Mutating a nanobody against a DUF7684 domain-containing protein

The target is a DUF7684 domain-containing protein from Oxalobacteraceae: MQTPQLTYLHVRPDEELPPIGGLPPFLAVLVVDEVCEEMWRWDVSRWLAASNCRYVAAWGQYCEDWAESVDDANLEAFDYGEVPEERLIVTSSHEDEELEDAFWYARHRARHPVLQLSTTVILHIAQHGRKGELERLYLEA

The starting nanobody, numbered sequentially rather than by an antibody scheme, is: EVQLVESGGGLVQAGGSLRLSCVASGITITNDVLAWYRQPPGNERDWVATIQGSGTYYADSVKGRFTVSRDNAKNTLYLQMNSLEPEDTATYYCWDLDNKIWGQGTLVTVSS

A model of the two together, with the target as the first chain:
Amino acid sequence: MQTPQLTYLHVRPDEELPPIGGLPPFLAVLVVDEVCEEMWRWDVSRWLAASNCRYVAAWGQYCEDWAESVDDANLEAFDYGEVPEERLIVTSSHEDEELEDAFWYARHRARHPVLQLSTTVILHIAQHGRKGELERLYLEA
Amino acid sequence: EVQLVESGGGLVQAGGSLRLSCVASGITITNDVLAWYRQPPGNERDWVATIQGSGTYYADSVKGRFTVSRDNAKNTLYLQMNSLEPEDTATYYCWDLDNKIWGQGTLVTVSS
């Protein structure tokens, strides 16, 4: 069985967010290398919630806050009412873990209650990209 | 220099067909997530179709009428548009998500 499709997406803090609405349901592994402004974190969280993202595994700077922001953005998209199971974004935060352990969790444990997620996005929030390194670490996990 | 260049747009009667091309230079798009977007006059840019690996995905408004494909040997993304309707009138853009690059756009006008 082939591994899920893997895509690396680098964004810089405060950058205008690229369109991702065309991706099929996906798992985002959020790699946060920078401390970010709260308002921009909300912008990213809303951007993910408006997409077909259905799982966020967050690692790095303030990753618990990132997971909470995504949870809140998911609820906000439904006016804080019930979120249908197929639209629920499941989140995990990986404080005090090595990146490789967070990647292992994303590959082997992260599950959505009703969807099989065939696409994975490494969403890298940093001043500079680490595409080759992060892709290799993920595939070896 | 890295760029995406669309071509194939033009004026077509409703019910007609067009094939759009997007040629990449300066990068290889073989493994990239590639998409078509369109911007109707006076409106926002809307997603049309995506190709990722062997998977293809379509907006509900074009499903069954449009087909996205890729020719790796020519480093080119295609959009085959059949059964065109006036509401398909827009500037069509190709998008490479991996490299975060837009093309310049090609205008499609569908007359009734």

All the structures and binding effects described here are predicted by computation, and none has been measured.

1. The first mutant changes the nanobody's Ser54 to Phe, placing an aromatic ring at a CDR2 position that only grazes target Gln5. Predicted binding is about the same. The phenylalanine finds no lasting partner on the target, so its extra hydrophobic surface probably goes unused. The starting sequence remains the working design.

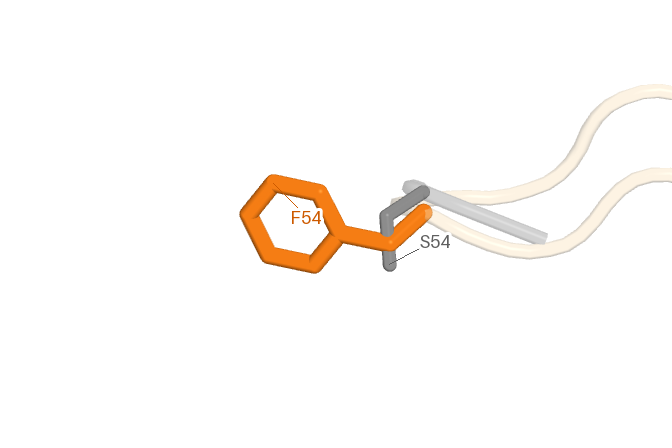
Ser54 to Phe, with the old side chain in gray and the new one in orange; target residues, blue in the close-ups, are too distant to be drawn here. In every panel, a dashed line is a polar contact in that particular model; the discussion ignores those that don't recur across predictions.

2. In CDR3, Trp95 lies against target Pro18 and Pro19 and hydrogen-bonds to the Pro19 backbone. Mutating Trp95 to Val is predicted to weaken binding greatly. No reliable pose emerges for this mutant, so its contacts cannot be described. Proline rings stack well on aromatic faces, and valine likely fails because it offers neither that broad face nor a side-chain hydrogen-bond donor. Trp95 stays.

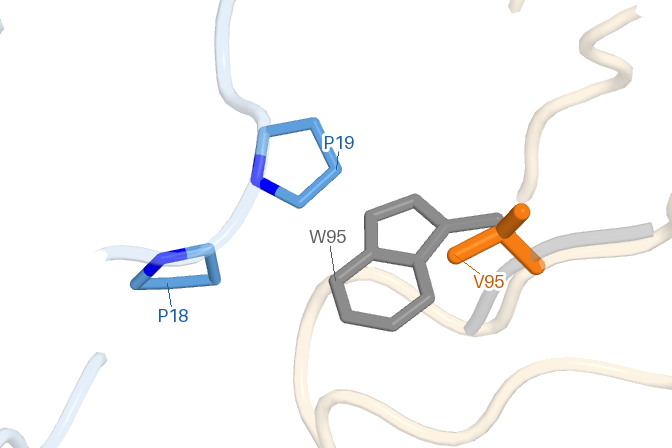
Trp95 to Val, with the mutant overlaid on the earlier design's pose beside target Pro18 and Pro19.

3. Thr50 in CDR2 rests against target Gly22 and hydrogen-bonds to its backbone. The mutation Thr50 to Ser, which removes a methyl group, leaves predicted binding essentially unchanged. Serine makes the same contacts, suggesting that the hydroxyl does the useful work and the methyl is dispensable. With nothing gained, the working design keeps threonine.

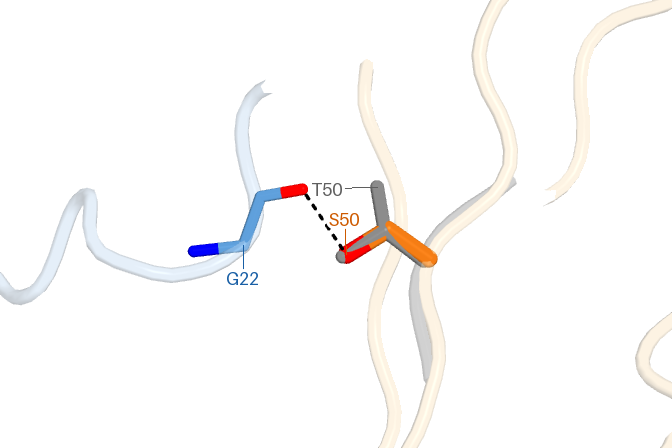
Thr50 to Ser, shown with target Gly22.

4. Changing Thr50 to Ile replaces the hydroxyl that bonds to target Gly22 with a larger hydrocarbon group. This mutant is predicted to bind much more weakly and is set aside. Isoleucine touches target Gly22 and Leu23 but cannot make the hydrogen bond. Elsewhere, nanobody Trp47 gains contact with target Gly21, while nanobody Val33, Gln52 and Leu97 lose their links to target Leu23, Thr7 and Ile20, respectively. The added bulk seems to disturb the fit well beyond the mutated site.

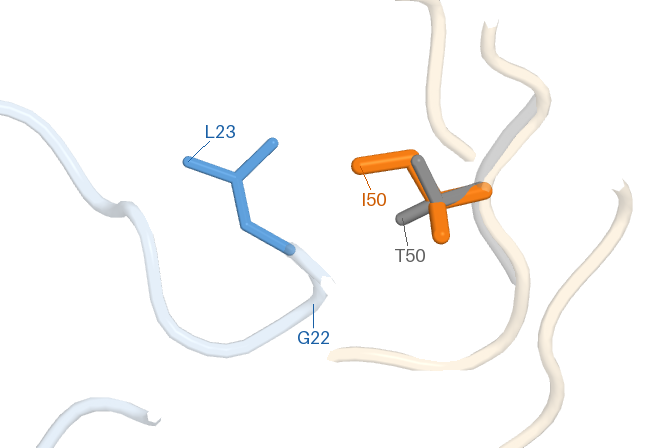
Thr50 to Ile, shown with target Gly22 and Leu23.

5. Val33 in CDR1 sits against target Thr7 and Leu23. Mutating Val33 to Tyr is predicted to impair binding severely. Tyrosine contacts target Gly22 and Leu23 and hydrogen-bonds to their backbones, but it leaves Thr7, and nanobody Gln52 loses its bond to target Thr119. A plausible reading is that the ring is too large for this spot and new hydrogen bonds cannot make up for the poorer fit. Val33 is retained.

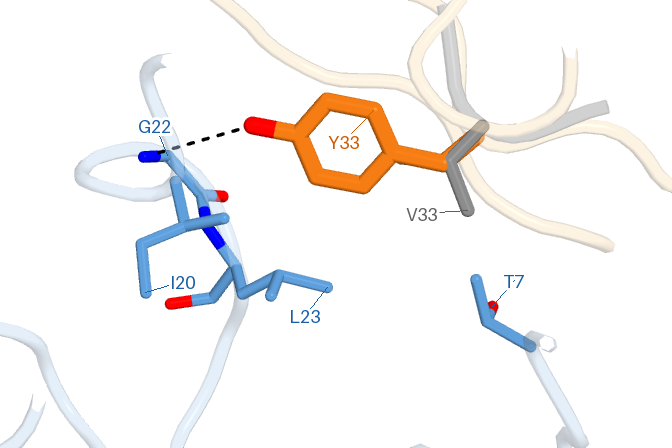
Val33 to Tyr, among target Thr7, Ile20, Gly22 and Leu23.

6. The next mutation, Tyr57 to Arg, replaces a CDR2 ring that leans on target Pro24. Binding is predicted to stay about level. Arginine keeps the Pro24 contact, reaches target Leu23 and hydrogen-bonds to the backbones of Gly22 and Leu23, while the bond from nanobody Gln52 to target Thr119 disappears. The gains may be offset by the cost of ordering a flexible, charged side chain and drawing it out of water. The working design keeps Tyr57.

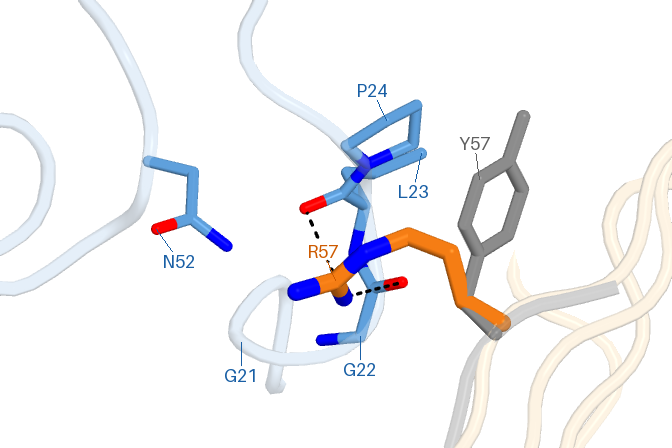
Tyr57 to Arg, with target Gly21, Gly22, Leu23, Pro24 and Asn52.

7. Thr30 in CDR1 has no stable contact with the target. Changing Thr30 to Arg makes no appreciable difference to predicted binding. Despite its reach and positive charge, arginine also finds no partner, probably because this position faces solvent. The mutation is not carried forward.

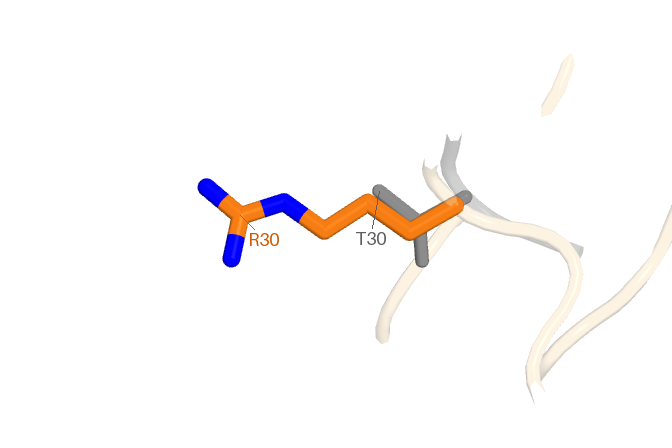
Thr30 to Arg, with no target residue near enough to be drawn.

8. Mutating Thr50 to Asn puts an amide in place of the small side chain that touches and hydrogen-bonds to target Gly22. It is predicted to weaken binding sharply, so Thr50 stays. Asparagine preserves both interactions with Gly22, but nanobody Gln52 loses its bond to target Thr119, and nanobody Lys100 ends up near the like charge of target Arg12. Taken with serine and isoleucine, this suggests that a hydrogen bond is not enough at position 50: the side chain must also be small.

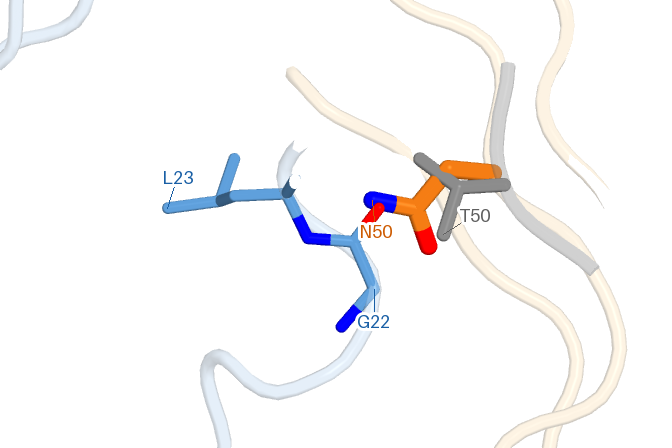
Thr50 to Asn, shown with target Gly22 and Leu23.

9. Gln52 in CDR2 lies against target Gln5 and hydrogen-bonds to Thr7 and Thr119, all on strands of the target. With Gln52 to Leu, the nanobody is predicted to bind more tightly. Leucine gives up the hydrogen bonds and nestles against Gln5 and Thr119, while nanobody Val33 loses touch with target Leu23. Polar residues also have carbon surfaces, and covering these may be worth more than hydrogen bonds that water could supply equally well. This mutant becomes the working design.

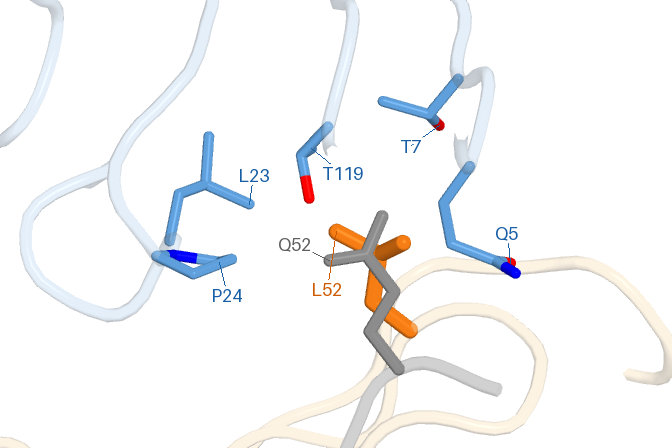
Gln52 to Leu, with target Gln5, Thr7, Leu23, Pro24 and Thr119.

10. In the design carrying Leu52, nanobody Ser54 still only brushes target Gln5. Mutating Ser54 to Tyr has little effect on predicted binding. Tyrosine makes the same glancing contact, so its ring apparently buries too little surface to matter. Serine is kept.

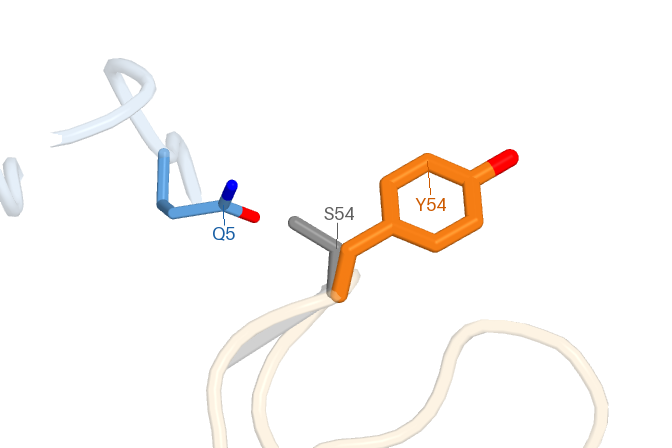
Ser54 to Tyr, shown with target Gln5.

11. The mutation Thr28 to Ser trims a CDR1 residue that makes no persistent contact with the target. The mutant is predicted to bind about as well as the working design. Serine is equally unengaged, and the missing methyl presumably lies outside the interface. Thr28 remains.

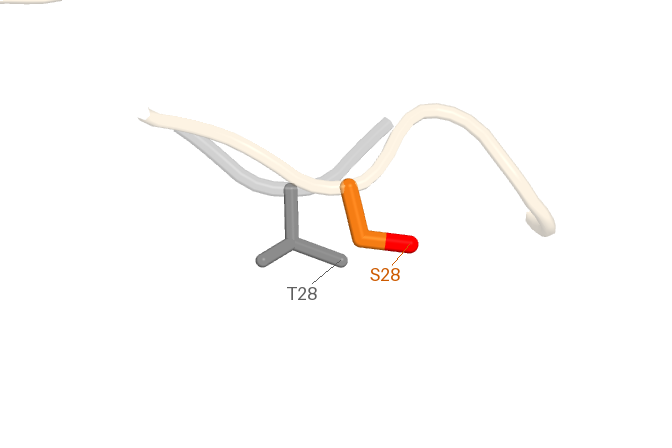
Thr28 to Ser, with no target residue close enough to appear.

12. Gly55 in CDR2 likewise has no steady partner on the target. Changing Gly55 to Asn leaves predicted binding much as it was. The new amide hydrogen-bonds to the backbone of target Thr3, but a bond so near the end of the chain may be too exposed or mobile to add much. The working design keeps glycine.

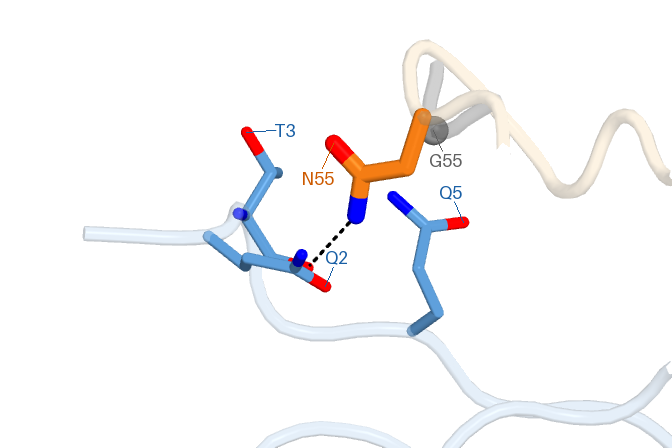
Gly55 to Asn, near target Gln2, Thr3 and Gln5.

13. Gly53, also in CDR2, makes only faint contact with target Gln5. Mutating Gly53 to Arg is predicted to be roughly neutral for binding. Arginine lies along target Thr3, hydrogen-bonds to the Pro4 backbone and uses its own backbone to bond to Gln5. Relative to the working design, nanobody Val33 and Lys100 gain contact with target Leu23 and Leu9, respectively, and Trp95 gains a bond to the target Pro19 backbone. A salt bridge between nanobody Asp98 and target Lys131 is lost. The contacts do not readily explain why these gains bring no benefit, and Gly53 stays.

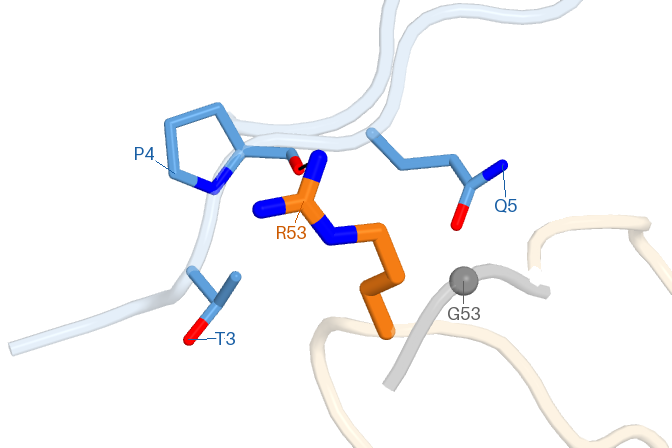
Gly53 to Arg, with target Thr3, Pro4 and Gln5.

14. Asp98 in CDR3 forms that salt bridge with target Lys131, and Asp98 to Asn removes its charge while keeping nearly the same shape. The mutation is predicted to strengthen binding. Asparagine instead hydrogen-bonds to target Thr7 and the backbone of Tyr8, and nanobody Val33 regains contact with target Leu23. Unlike a carboxylate, an amide can donate hydrogen bonds as well as accept them, which likely suits this target strand and outweighs the lost charge pair. Asn98 joins Leu52 in the working design.

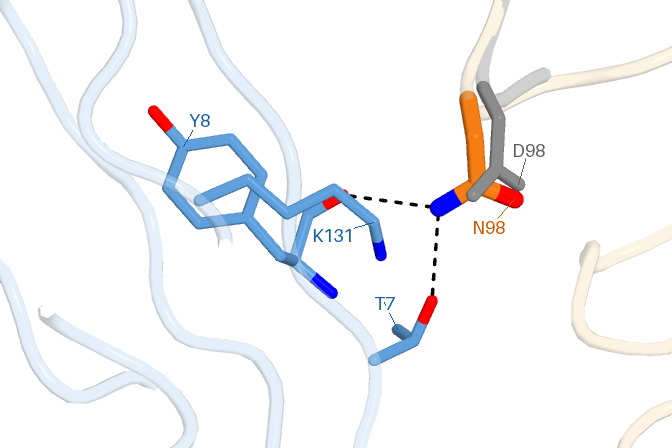
Asp98 to Asn, with target Thr7, Tyr8 and Lys131.

15. Changing Ser54 to Val puts a compact, branched side chain at the CDR2 position that skims target Gln5. Predicted binding is again about the same, and the mutation is not adopted. Valine engages Gln5 no more closely than serine does. Together with phenylalanine and tyrosine, it points to a tolerant position on the rim of the interface.

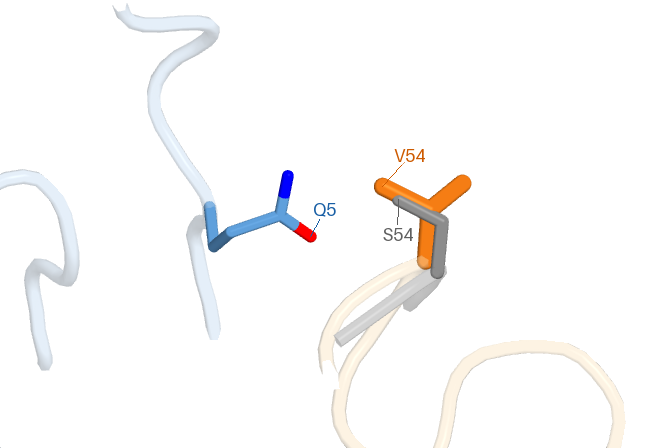
Ser54 to Val, shown with target Gln5.

The best design overall carries Gln52 to Leu and Asp98 to Asn, and is predicted to bind far more tightly than the starting nanobody, with a confidently modelled interface. Its sequence is: EVQLVESGGGLVQAGGSLRLSCVASGITITNDVLAWYRQPPGNERDWVATILGSGTYYADSVKGRFTVSRDNAKNTLYLQMNSLEPEDTATYYCWDLNNKIWGQGTLVTVSS

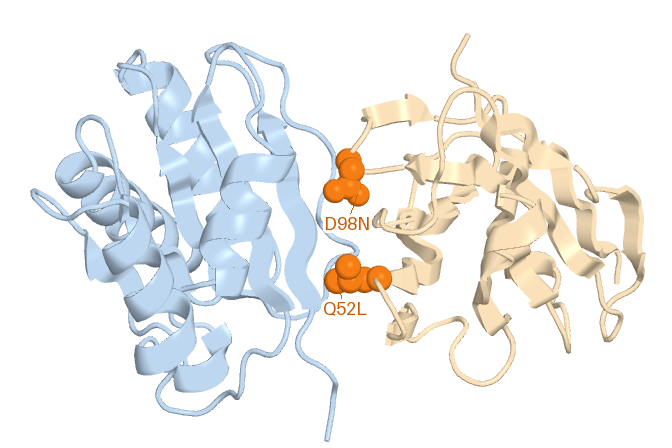
The whole final complex, with the target in pale blue, the nanobody in pale orange and the mutated side chains, Leu52 and Asn98, as orange spheres.

The predictions favor a binder that covers the target's loop from Pro18 to Pro24 along with the neighboring strands. Aromatic side chains meet the prolines: nanobody Trp95 lies on Pro18 and Pro19, Trp102 on Pro19 and Tyr57 on Pro24. Position 95 appears to need its large ring, whereas arginine serves about equally well at 57. Target Gly22 is met by nanobody Trp47 and by position 50, where a small hydroxyl-bearing residue, threonine or serine, is preferred. Aliphatic Val33 and Leu97 cover target Leu23, with Leu97 also reaching Leu9, Pro18 and Ile20.

Along the strands, the predictions favor hydrophobic leucine at 52, against target Gln5 and Thr119, and a neutral amide at 98, bonding to target Thr7 and Tyr8. Nanobody Lys100 adds a salt bridge to target Glu15 and a bond to the His10 backbone, although its importance, like that of Trp47, Leu97 and Trp102, is untested by mutation.

The changes to avoid are shrinking Trp95 to valine, enlarging position 50 and placing a bulky ring at 33. The substitutions tried at 28, 30, 53, 54 and 55 offer little. Against this target, predicted binding seems to depend more on how well a side chain fits its site than on simply adding hydrogen bonds.